Target: GpW

Target sequence: MTETLLELETRLVQAKEARHRLLTGTQEVTVSLHGYGSTTYTAANVDGLEKYIHELKTEIAKRTGTARRGIIRTSF

Starting design, an antibody Fv with heavy and light chains: VH: QVQLVQSGAEVKKPGASVKVSCKASGYTFTIYYINWVRQATGQGLEWMGGMLPDIGIVGYAQKFQGRVTMTTNTAISTAYMELSSLRSEDTAVYYCVRRNLILLPSGPDAYLDPWGQGTLVTVSS VL: QSVLTQPPSASGTPGQRVTISCSGSSSNIGRYGVSWYQQLPGTAPKLLIYSSNKRPSGVPDRFSGSKSGTSASLAIGGLQSEDEADYYCAAPDDSTNDGAVFGGGTRLTVL

Predicted structure:
Amino acid sequence: MTETLLELETRLVQAKEARHRLLTGTQEVTVSLHGYGSTTYTAANVDGLEKYIHELKTEIAKRTGTARRGIIRTSF
Amino acid sequence: QVQLVQSGAEVKKPGASVKVSCKASGYTFTIYYINWVRQATGQGLEWMGGMLPDIGIVGYAQKFQGRVTMTTNTAISTAYMELSSLRSEDTAVYYCVRRNLILLPSGPDAYLDPWGQGTLVTVSS
Amino acid sequence: QSVLTQPPSASGTPGQRVTISCSGSSSNIGRYGVSWYQQLPGTAPKLLIYSSNKRPSGVPDRFSGSKSGTSASLAIGGLQSEDEADYYCAAPDDSTNDGAVFGGGTRLTVL
């Protein structure tokens, strides 16, 4: 992946917010995907959103696992 | 109303450890990173690290690597920061703060809101 | 040793417009938005501006932000005595593998 950690983290937060809205009664939620257009999720295709969230978490964990061993962060 | 409420002030001797708690309310705790920032008296803000509550991802500032541990208990929406081997220069107010992330046409961006009320840790002999 | 550079102090009289600068680099302000925080004496910082020029709900419109190139500015119009505080800028930063950085803070005195 060529995305920065901040980009991945931002997409993860947005995907989790979308999932929360679907779980609390929103009929449709539109999520913007990296480098592409958008995907609209409903109860009928929410498994795709869950898969996307899992993929984001996995990639962040890979980068942060390496980051925890050697990366200097000066950020919030 | 989104709120972060921290544990009370602590007085410690050099060499001890301190663990500050930060209880979140008014939002889904696992969505956002929690950051920890400290401020010595009359000094600026210093980022210490951050963590994502639901999968335990952490990133620490190099200055604190080896002395700081950030954890959460998601069942009670609470984050913790523990700093060990305390020195007098660790005397500061310690803040927890929620990291917000936004996607703009120009790319991703981040900002800190809300802040906890702060926890004064005094290290003196 | 803040990565973002702010003047250490600023002053003005009630009713004036004051600006506070924040100087960074292409790895932070040049690429990302800037956020601004007000810290009143004895209190936690409070978000004033995010994404360079956006105001959260509850922040008066006399506070405004801008950026140009690698620099940002906070403007406070119609200065009031309660604006006496420390002001911090912050931005994400690429130079530390997706980290972000703070300015050193500016102490604003209302004369």

Everything below, structures and outcomes alike, is a computer prediction that rests on how a model judged each interface; nothing was measured.

## Step 1: heavy-chain 54 and 99, light-chain 99

Residues are numbered sequentially along each chain, and the starting design served as the first running best. The substitutions were heavy-chain Asp54→Ser + Arg99→Gln and light-chain Gly99→Gln. Asp54, in CDR-H2, formed salt bridges with the target's Lys16 and Lys57. Arg99, in CDR-H3, formed one with the target's Glu9 and packed on its Phe76, though it also sat near the like-charged Arg73. Light-chain Gly99, in CDR-L3, had no steady contact.

It seems that this trio, when placed in the running best, was strongly unfavorable to predicted binding, so the starting design stayed. The model could not place the variant reliably, so its new contacts are unknown. A likely reason is that two charged side chains facing opposite charges became neutral together.

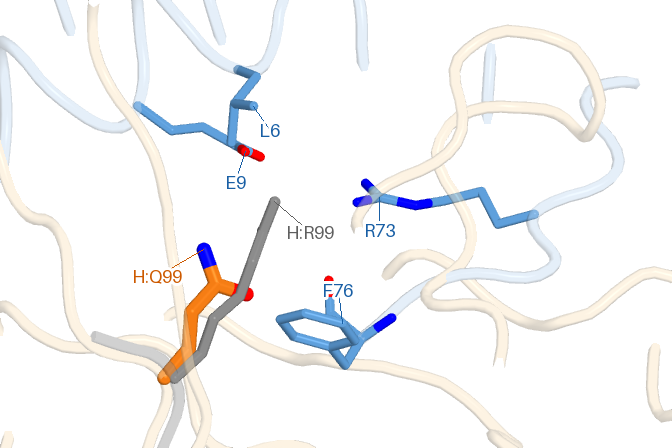
Heavy-chain Arg99→Gln laid onto the earlier design's pose, with the old side chain in gray, the new one in orange and the target's Leu6, Glu9, Arg73 and Phe76 in blue. These views use one predicted model apiece and draw its polar contacts as dashes; the discussion ignores those that don't recur across predictions.

## Step 2: heavy-chain 33 and 101

The substitutions were heavy-chain Tyr33→Phe + Leu101→Phe. Tyr33, in CDR-H1, hydrogen-bonded to the target's Glu9 and packed against it. Leu101, in CDR-H3, packed on the target's Glu9, Thr10 and Val13.

For the binder carrying Tyr33→Phe + Leu101→Phe, the association with the target was predicted to be favored over the running best, and the pair was carried forward. Phe33 gave up the hydrogen bond but packed on Val13 as well as Glu9. Phe101 kept the contacts of Leu101 and added the target's Leu6. The pose moved, and heavy-chain Ile31 now reached the target's His20. The larger aromatic surface at 101 probably suited this greasy patch, although the pair was never separated.

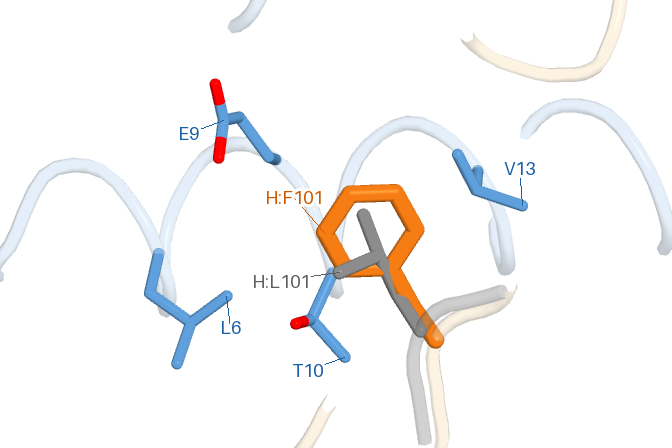
Heavy-chain Leu101→Phe, shown with the target's Leu6, Glu9, Thr10 and Val13.

## Step 3: heavy-chain 55 and 57

The substitutions were heavy-chain Ile55→Thr + Ile57→Val, both in CDR-H2. Ile55 packed on the target's Lys57, and Ile57 on its Ala61 and Thr64.

In the Ile55→Thr + Ile57→Val variant, recognition of the target was modelled as much poorer, and the running best was unchanged. No dependable pose came back, so the new contacts cannot be described. Both side chains became smaller and one became more polar, which may have weakened the packing here; the step does not say which mattered more.

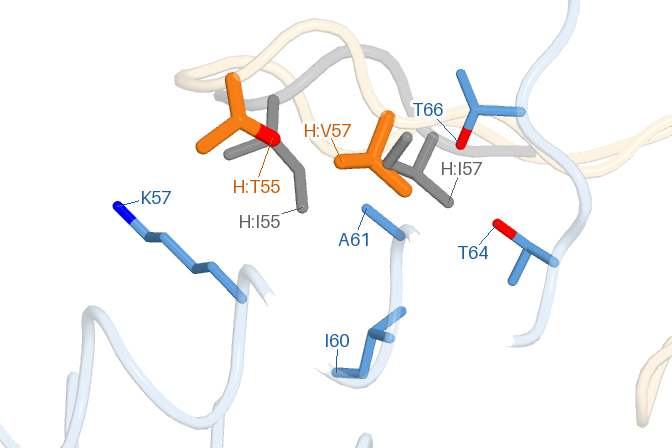
Heavy-chain Ile57→Val and Ile55→Thr, shown with the target's Lys57, Ile60, Ala61, Thr64 and Thr66.

## Step 4: heavy-chain 101 and 108

The substitutions were heavy-chain Phe101→Leu + Pro108→Ser, both in CDR-H3. Phe101 packed on the target's Leu6, Glu9, Thr10 and Val13, while Pro108 packed on its Leu6, Glu7 and Thr10.

As for Phe101→Leu + Pro108→Ser, the binder ended up with far worse predicted binding, and the running best stayed. Leu101 no longer packed on Leu6. Ser108 held all of its predecessor's contacts and even gained a hydrogen bond to Thr10. Heavy-chain Tyr32 stopped packing on the target's Glu17. Lost nonpolar surface is a plausible cause, but these modest changes do not fully explain so large a drop.

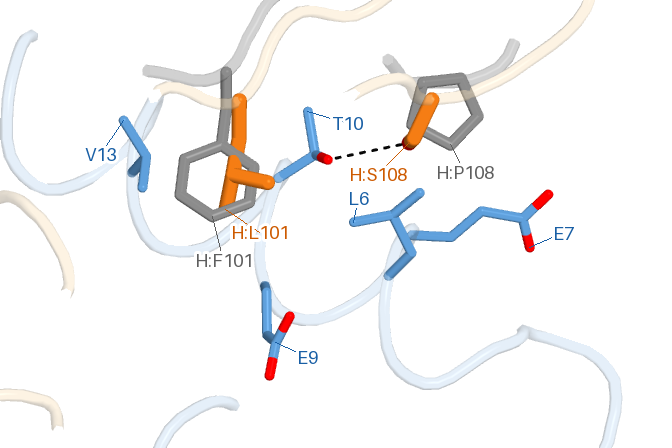
Heavy-chain Phe101→Leu and Pro108→Ser, shown with the target's Leu6, Glu7, Glu9, Thr10 and Val13.

## Step 5: heavy-chain 54, light-chain 92

The substitutions were heavy-chain Asp54→Ala and light-chain Pro92→Phe. Asp54 still bridged the target's Lys16 and Lys57. Light-chain Pro92, in CDR-L3, packed on the target's Leu6.

Heavy-chain Asp54→Ala with light-chain Pro92→Phe in the binder, when compared with the running best, produced much looser predicted binding and was not kept. Again the model offered no pose worth reading. Alanine has no charge to set against the two lysines, which probably hurt, but the bulkier phenylalanine cannot be cleared of blame.

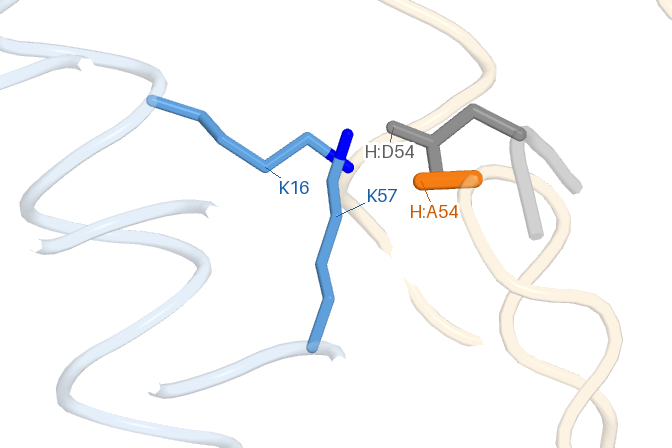
Heavy-chain Asp54→Ala laid onto the earlier design's pose, shown with the target's Lys16 and Lys57.

## Step 6: heavy-chain 28, 101 and 108

The substitutions were heavy-chain Thr28→Ser + Phe101→His + Pro108→Arg. Thr28, in CDR-H1, made only slight contact with the target's His20. Phe101 packed on Leu6, Glu9, Thr10 and Val13, and Pro108 on Leu6, Glu7 and Thr10.

It seems that this trio, when placed in the running best, was unfavorable to predicted binding, and it was set aside. Ser28 touched His20 as lightly as before. His101 lost Leu6 but kept its other three partners. Arg108 formed a salt bridge with the target's Glu7 while giving up Leu6 and Thr10. The new charge pairing probably did not repay the nonpolar packing lost around Leu6.

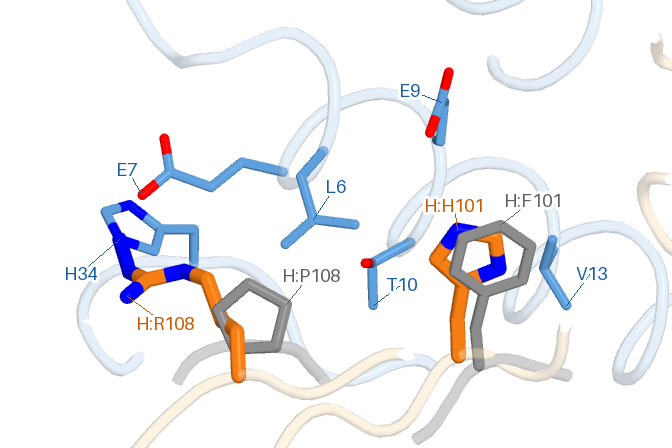
Heavy-chain Phe101→His and Pro108→Arg, shown with the target's Leu6, Glu7, Glu9, Thr10, Val13 and His34.

## Step 7: heavy-chain 103, light-chain 32

The substitutions were heavy-chain Leu103→Pro and light-chain Tyr32→Phe. Leu103, in CDR-H3, lightly grazed the target's Thr10, Arg11, Gln14 and Ser32. Light-chain Tyr32, in CDR-L1, packed on the target's Leu6.

For the binder carrying heavy-chain Leu103→Pro and light-chain Tyr32→Phe, the association with the target was predicted to be on par with the running best, which was left as it was. Pro103 packed more firmly on Thr10 and Gln14, and light-chain Phe32 packed on Thr4 as well as Leu6. Removing the tyrosine's hydroxyl probably cost little, since its contact was packing.

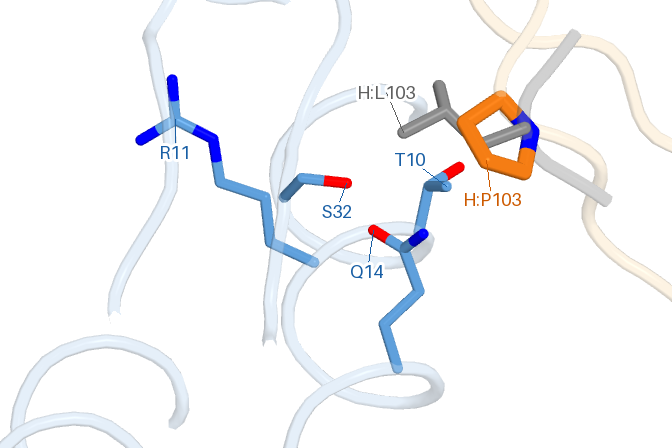
Heavy-chain Leu103→Pro, shown with the target's Thr10, Arg11, Gln14 and Ser32.

## Step 8: heavy-chain 101, 102 and 108

The substitutions were heavy-chain Phe101→Ile + Ile102→Leu + Pro108→Ser. Phe101 and Pro108 had the contacts described in step 4, and Ile102 only brushed the target's Thr10.

In this triple variant, recognition of the target was modelled as much poorer, and the running best held. Ile101 kept Leu6, Glu9 and Thr10 but lost Val13. Leu102 had no steady contact. Ser108 hydrogen-bonded to Thr10 and still packed on Leu6 and Glu7. In the shifted pose, heavy-chain Ile31 lost His20, and heavy-chain Tyr32 lost its packing on Val13 and Glu17. Less nonpolar contact with Val13 is a likely part of the cost, shared among three changes.

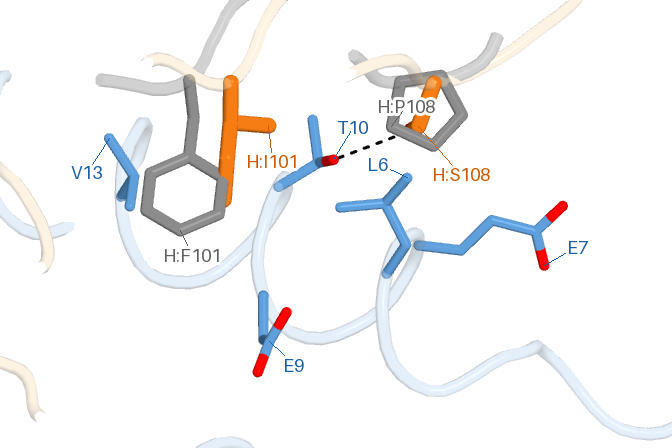
Heavy-chain Phe101→Ile and Pro108→Ser, shown with the target's Leu6, Glu7, Glu9, Thr10 and Val13.

## Step 9: heavy-chain 54 and 55, light-chain 32

The substitutions were heavy-chain Asp54→Trp + Ile55→Val and light-chain Tyr32→Glu. Asp54 bridged the target's Lys16 and Lys57, Ile55 packed on Lys57, and light-chain Tyr32 packed on Leu6.

As for this trio, the binder ended up with far worse predicted binding, and nothing was carried forward. The new interface could not be modelled with confidence. Tryptophan cannot supply the negative charge that faced the lysines, and glutamate is a poor match for a leucine; either could have contributed.

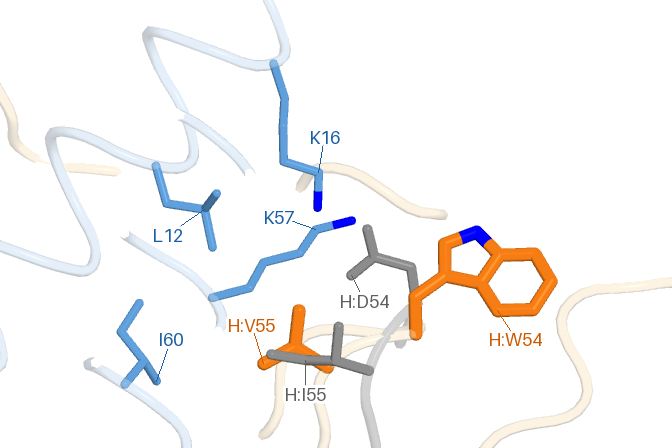
Heavy-chain Asp54→Trp and Ile55→Val laid onto the earlier design's pose, shown with the target's Leu12, Lys16, Lys57 and Ile60.

## Step 10: heavy-chain 31 and 32, light-chain 32

The substitutions were heavy-chain Ile31→Leu + Tyr32→Val and light-chain Tyr32→Gly. Ile31, in CDR-H1, packed on the target's Lys16, Glu17 and His20. Its neighbor Tyr32 packed on Val13 and Glu17 and hydrogen-bonded to Glu17. Light-chain Tyr32 packed on Leu6.

This trio in the binder, when compared with the running best, produced equivalent predicted binding, and the running best remained. Leu31 kept Lys16 and His20, while heavy-chain Val32 and light-chain Gly32 had no steady contact. The pose shifted, losing Asp54's bridge to Lys57 but bringing heavy-chain Leu52 onto Lys16 and light-chain Asp94 onto Thr4. Those gains may have offset the losses.

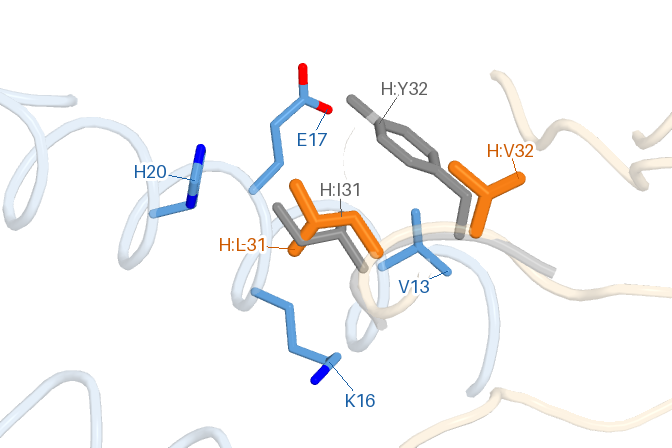
Heavy-chain Ile31→Leu and Tyr32→Val, shown with the target's Val13, Lys16, Glu17 and His20.

## Step 11: heavy-chain 55, 99 and 101

The substitutions were heavy-chain Ile55→Ala + Arg99→Leu + Phe101→Leu. Ile55 packed on the target's Lys57, Arg99 bridged Glu9, and Phe101 packed on Leu6, Glu9, Thr10 and Val13.

It seems that this trio, when placed in the running best, was unfavorable to predicted binding, and it was dropped. Ala55 made only faint contact with Lys16 and Lys57. Leu99 exchanged the salt bridge for packing on Phe76, and Leu101 kept only Glu9 and Thr10. Heavy-chain Tyr32 also lost Val13 and its hydrogen bond to Glu17. Shorter side chains and a missing charge pair fit the decline, without ranking the three.

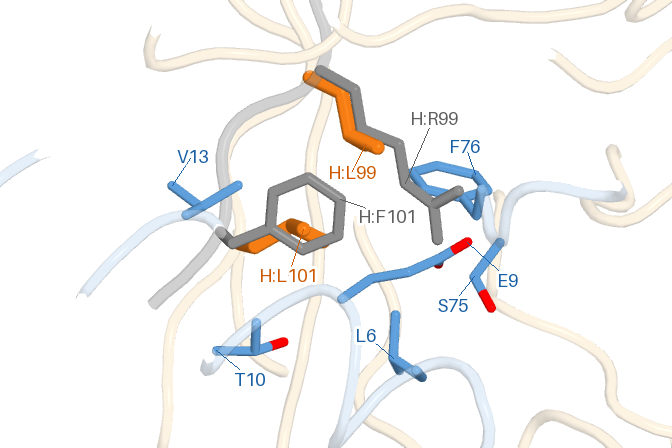
Heavy-chain Phe101→Leu and Arg99→Leu, shown with the target's Leu6, Glu9, Thr10, Val13, Ser75 and Phe76.

## Step 12: heavy-chain 102 and 103, light-chain 56

The substitutions were heavy-chain Ile102→Leu + Leu103→Pro and light-chain Pro56→Ala. Ile102 and Leu103 made only light contacts, chiefly around the target's Thr10, and light-chain Pro56, in CDR-L2, made none that lasted.

For the binder carrying these three, the association with the target was predicted to be on par with the running best, which was retained. Leu102 still grazed Thr10, Pro103 touched only Gln14, and light-chain Ala56 stayed idle. Heavy-chain Leu104 now packed on Thr10 and Arg11. Positions that contributed little probably had little to lose.

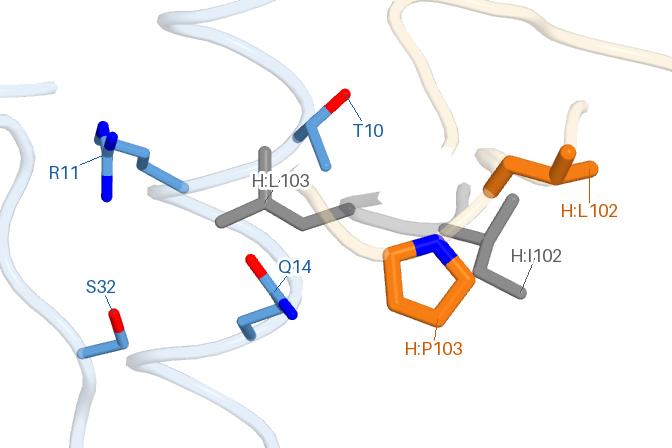
Heavy-chain Leu103→Pro and Ile102→Leu, shown with the target's Thr10, Arg11, Gln14 and Ser32.

## Step 13: heavy-chain 32, 99 and 103

The substitutions were heavy-chain Tyr32→Leu + Arg99→Gly + Leu103→Met. Tyr32 packed on the target's Val13 and Glu17 and hydrogen-bonded to Glu17, Arg99 bridged Glu9, and Leu103 made loose contacts around Thr10 and Gln14.

In this triple variant, recognition of the target was modelled as much poorer, so the running best stood. The predicted pose was too uncertain to read. Glycine removed the positive charge opposite Glu9, a plausible cause, though the three changes were not tested apart.

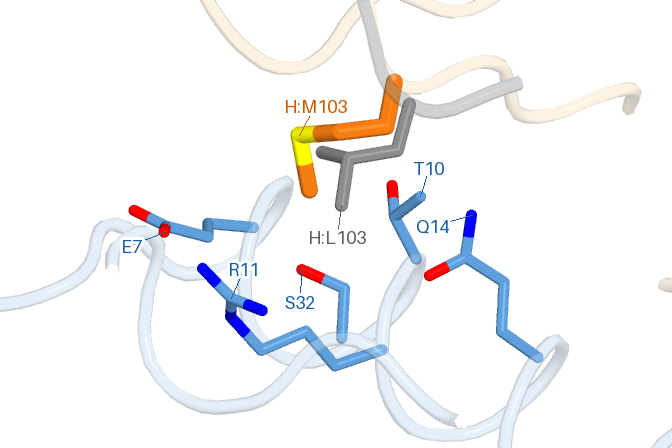
Heavy-chain Leu103→Met, shown with the target's Glu7, Thr10, Arg11, Gln14 and Ser32.

## Step 14: heavy-chain 55 and 102

The substitutions were heavy-chain Ile55→Thr + Ile102→Leu. Ile55 packed on the target's Lys57, and Ile102 brushed Thr10.

As for Ile55→Thr + Ile102→Leu, the binder ended up with far worse predicted binding, and the pair was not kept. Thr55 only skimmed Lys16, Lys57 and Phe76, and Leu102 touched Thr10 as lightly as before. Asp54 lost its bridge to Lys57, although heavy-chain Ile57 now packed there. Since Ile102→Leu had been part of a neutral set in step 12, the smaller, more polar Thr55 is the likelier culprit.

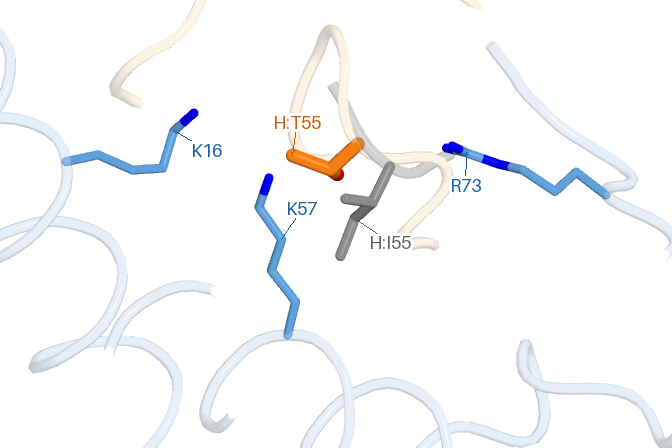
Heavy-chain Ile55→Thr, shown with the target's Lys16, Lys57 and Arg73.

## Step 15: heavy-chain 52, 57 and 101

The substitutions were heavy-chain Leu52→Gln + Ile57→Val + Phe101→Leu. Leu52, in CDR-H2, lightly touched the target's Leu12 and Lys16. Ile57 packed on Ala61 and Thr64, and Phe101 on Leu6, Glu9, Thr10 and Val13.

This trio in the binder, when compared with the running best, produced tighter predicted binding and became the new running best. Gln52 touched the same two residues, Val57 only grazed Thr64, and Leu101 lost Leu6. The altered sites therefore do not explain the gain. In the shifted pose, however, Asp54 packed on Lys57 and Ile55 on Ile60, so better contacts from these neighbors may have helped.

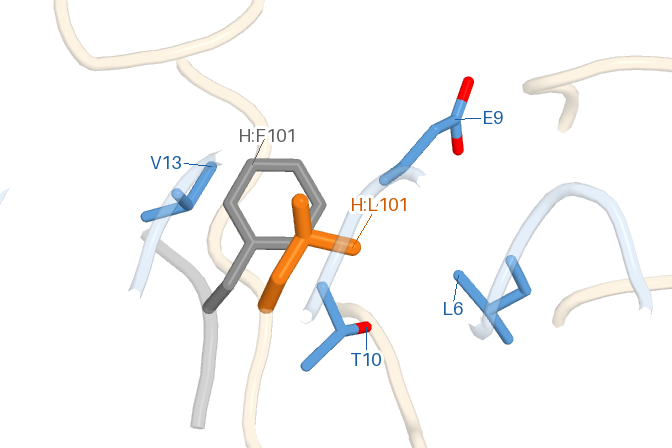
Heavy-chain Phe101→Leu, shown with the target's Leu6, Glu9, Thr10 and Val13.

## Step 16: heavy-chain 101 and 103, light-chain 99

The substitutions were heavy-chain Leu101→Phe + Leu103→Gly and light-chain Gly99→Arg. Leu101 packed on the target's Glu9, Thr10 and Val13, Leu103 grazed Thr10 and Gln14, and light-chain Gly99 had no steady contact.

It seems that this trio, when placed in the running best, was favorable to predicted binding, and it was carried forward. Phe101 regained Leu6, Gly103 kept its faint contacts, and light-chain Arg99 packed on Leu5. Heavy-chain Phe33 also reached Leu12. Against this, heavy-chain Arg99 lost its bridge to Glu9, and Pro108 no longer packed on Leu6 or Glu7. Added nonpolar contact probably outweighed those losses.

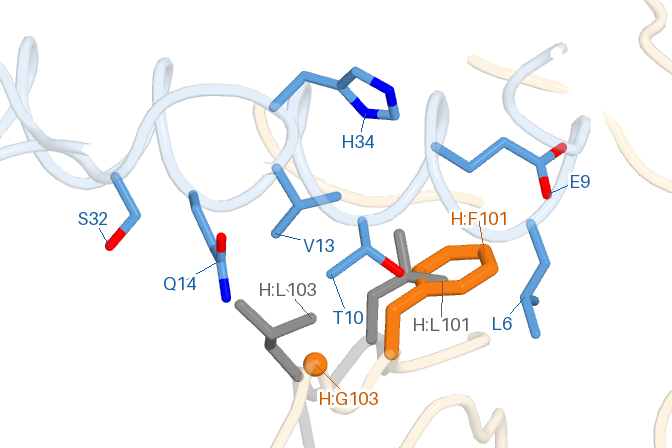
Heavy-chain Leu101→Phe and Leu103→Gly, shown with the target's Leu6, Glu9, Thr10, Val13, Gln14, Ser32 and His34.

## Step 17: heavy-chain 31, 32 and 57

The substitutions were heavy-chain Ile31→Leu + Tyr32→Leu + Val57→Ile. Ile31 packed on the target's Lys16, Glu17 and His20. Tyr32 packed on Val13 and Glu17 and hydrogen-bonded to Glu17, while Val57 lightly touched Thr64 and Thr66.

For the binder carrying these three, the association with the target was predicted to be disfavored relative to the running best, which was kept. Leu31 lost His20, Leu32 held only Val13, and Ile57 made a backbone hydrogen bond to Thr64. Phe33 lost Leu12. Leucine cannot replace tyrosine's hydrogen bond to Glu17, a possible cause, though step 10 gave up that bond at no predicted cost.

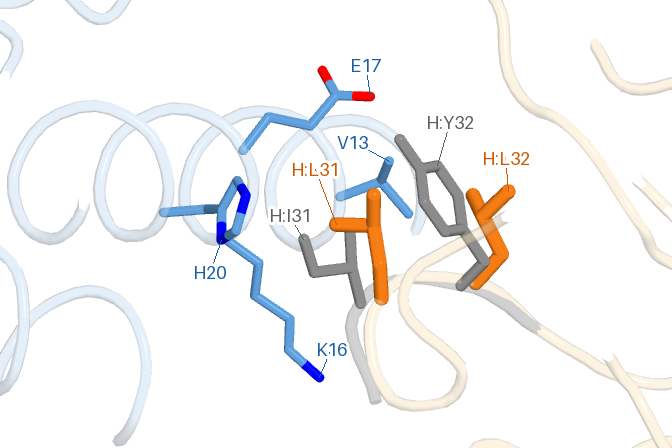
Heavy-chain Ile31→Leu and Tyr32→Leu, shown with the target's Val13, Lys16, Glu17 and His20.

## The overall best and its lessons

The design from step 16 was the overall best, predicted to bind far better than the starting design.

Final design: VH: QVQLVQSGAEVKKPGASVKVSCKASGYTFTIYFINWVRQATGQGLEWMGGMQPDIGVVGYAQKFQGRVTMTTNTAISTAYMELSSLRSEDTAVYYCVRRNFIGLPSGPDAYLDPWGQGTLVTVSS VL: QSVLTQPPSASGTPGQRVTISCSGSSSNIGRYGVSWYQQLPGTAPKLLIYSSNKRPSGVPDRFSGSKSGTSASLAIGGLQSEDEADYYCAAPDDSTNDRAVFGGGTRLTVL

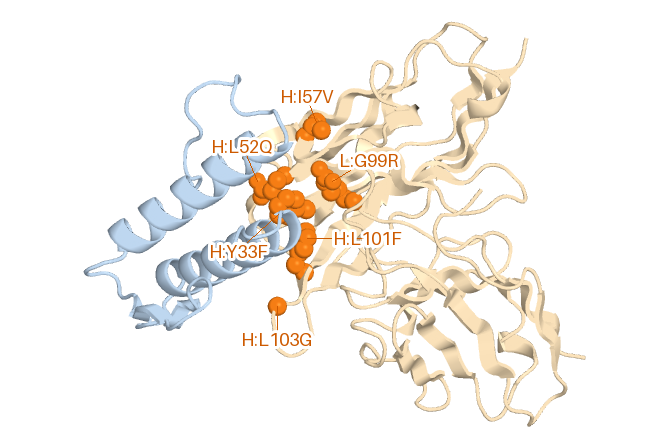
The whole final complex, with the target in pale blue, the binder in pale orange and the side chains that differ from the start as orange spheres.

The predictions favor a binder that meets this target's helices with nonpolar side chains and places negative charge beside its lysines. Heavy-chain position 54 called for aspartate, facing Lys16 and Lys57: serine, alanine and tryptophan all came with large losses, though never alone. Position 55 favored isoleucine; threonine, valine and alanine all appeared in weaker variants.

At heavy-chain 101, phenylalanine, packed among Leu6, Glu9, Thr10 and Val13, featured in both the first gain and the final design. Leucine appeared in one improved variant as well as two weaker ones, so it was not ruled out, while histidine and isoleucine appeared only in weaker ones. Phenylalanine at 33 was gained alongside 101 and cannot be credited separately. Proline at 108 was best left alone, since serine and arginine came only with losses.

Arginine at heavy-chain 99 seemed worth keeping, although its bridge to Glu9 was absent from the best design. Tyrosine at 32 had mixed evidence, as did the choice of valine or isoleucine at 57. Heavy-chain 103 tolerated proline and glycine. On the light chain, position 32 accepted phenylalanine or glycine, whereas glutamate appeared in a much weaker set, and arginine at 99 accompanied the last gain by packing on Leu5.

The main things to avoid are removing the charge at 54 and trimming or polarizing the nonpolar contact at 55. Because most substitutions were tried in groups, these remain leanings for single positions.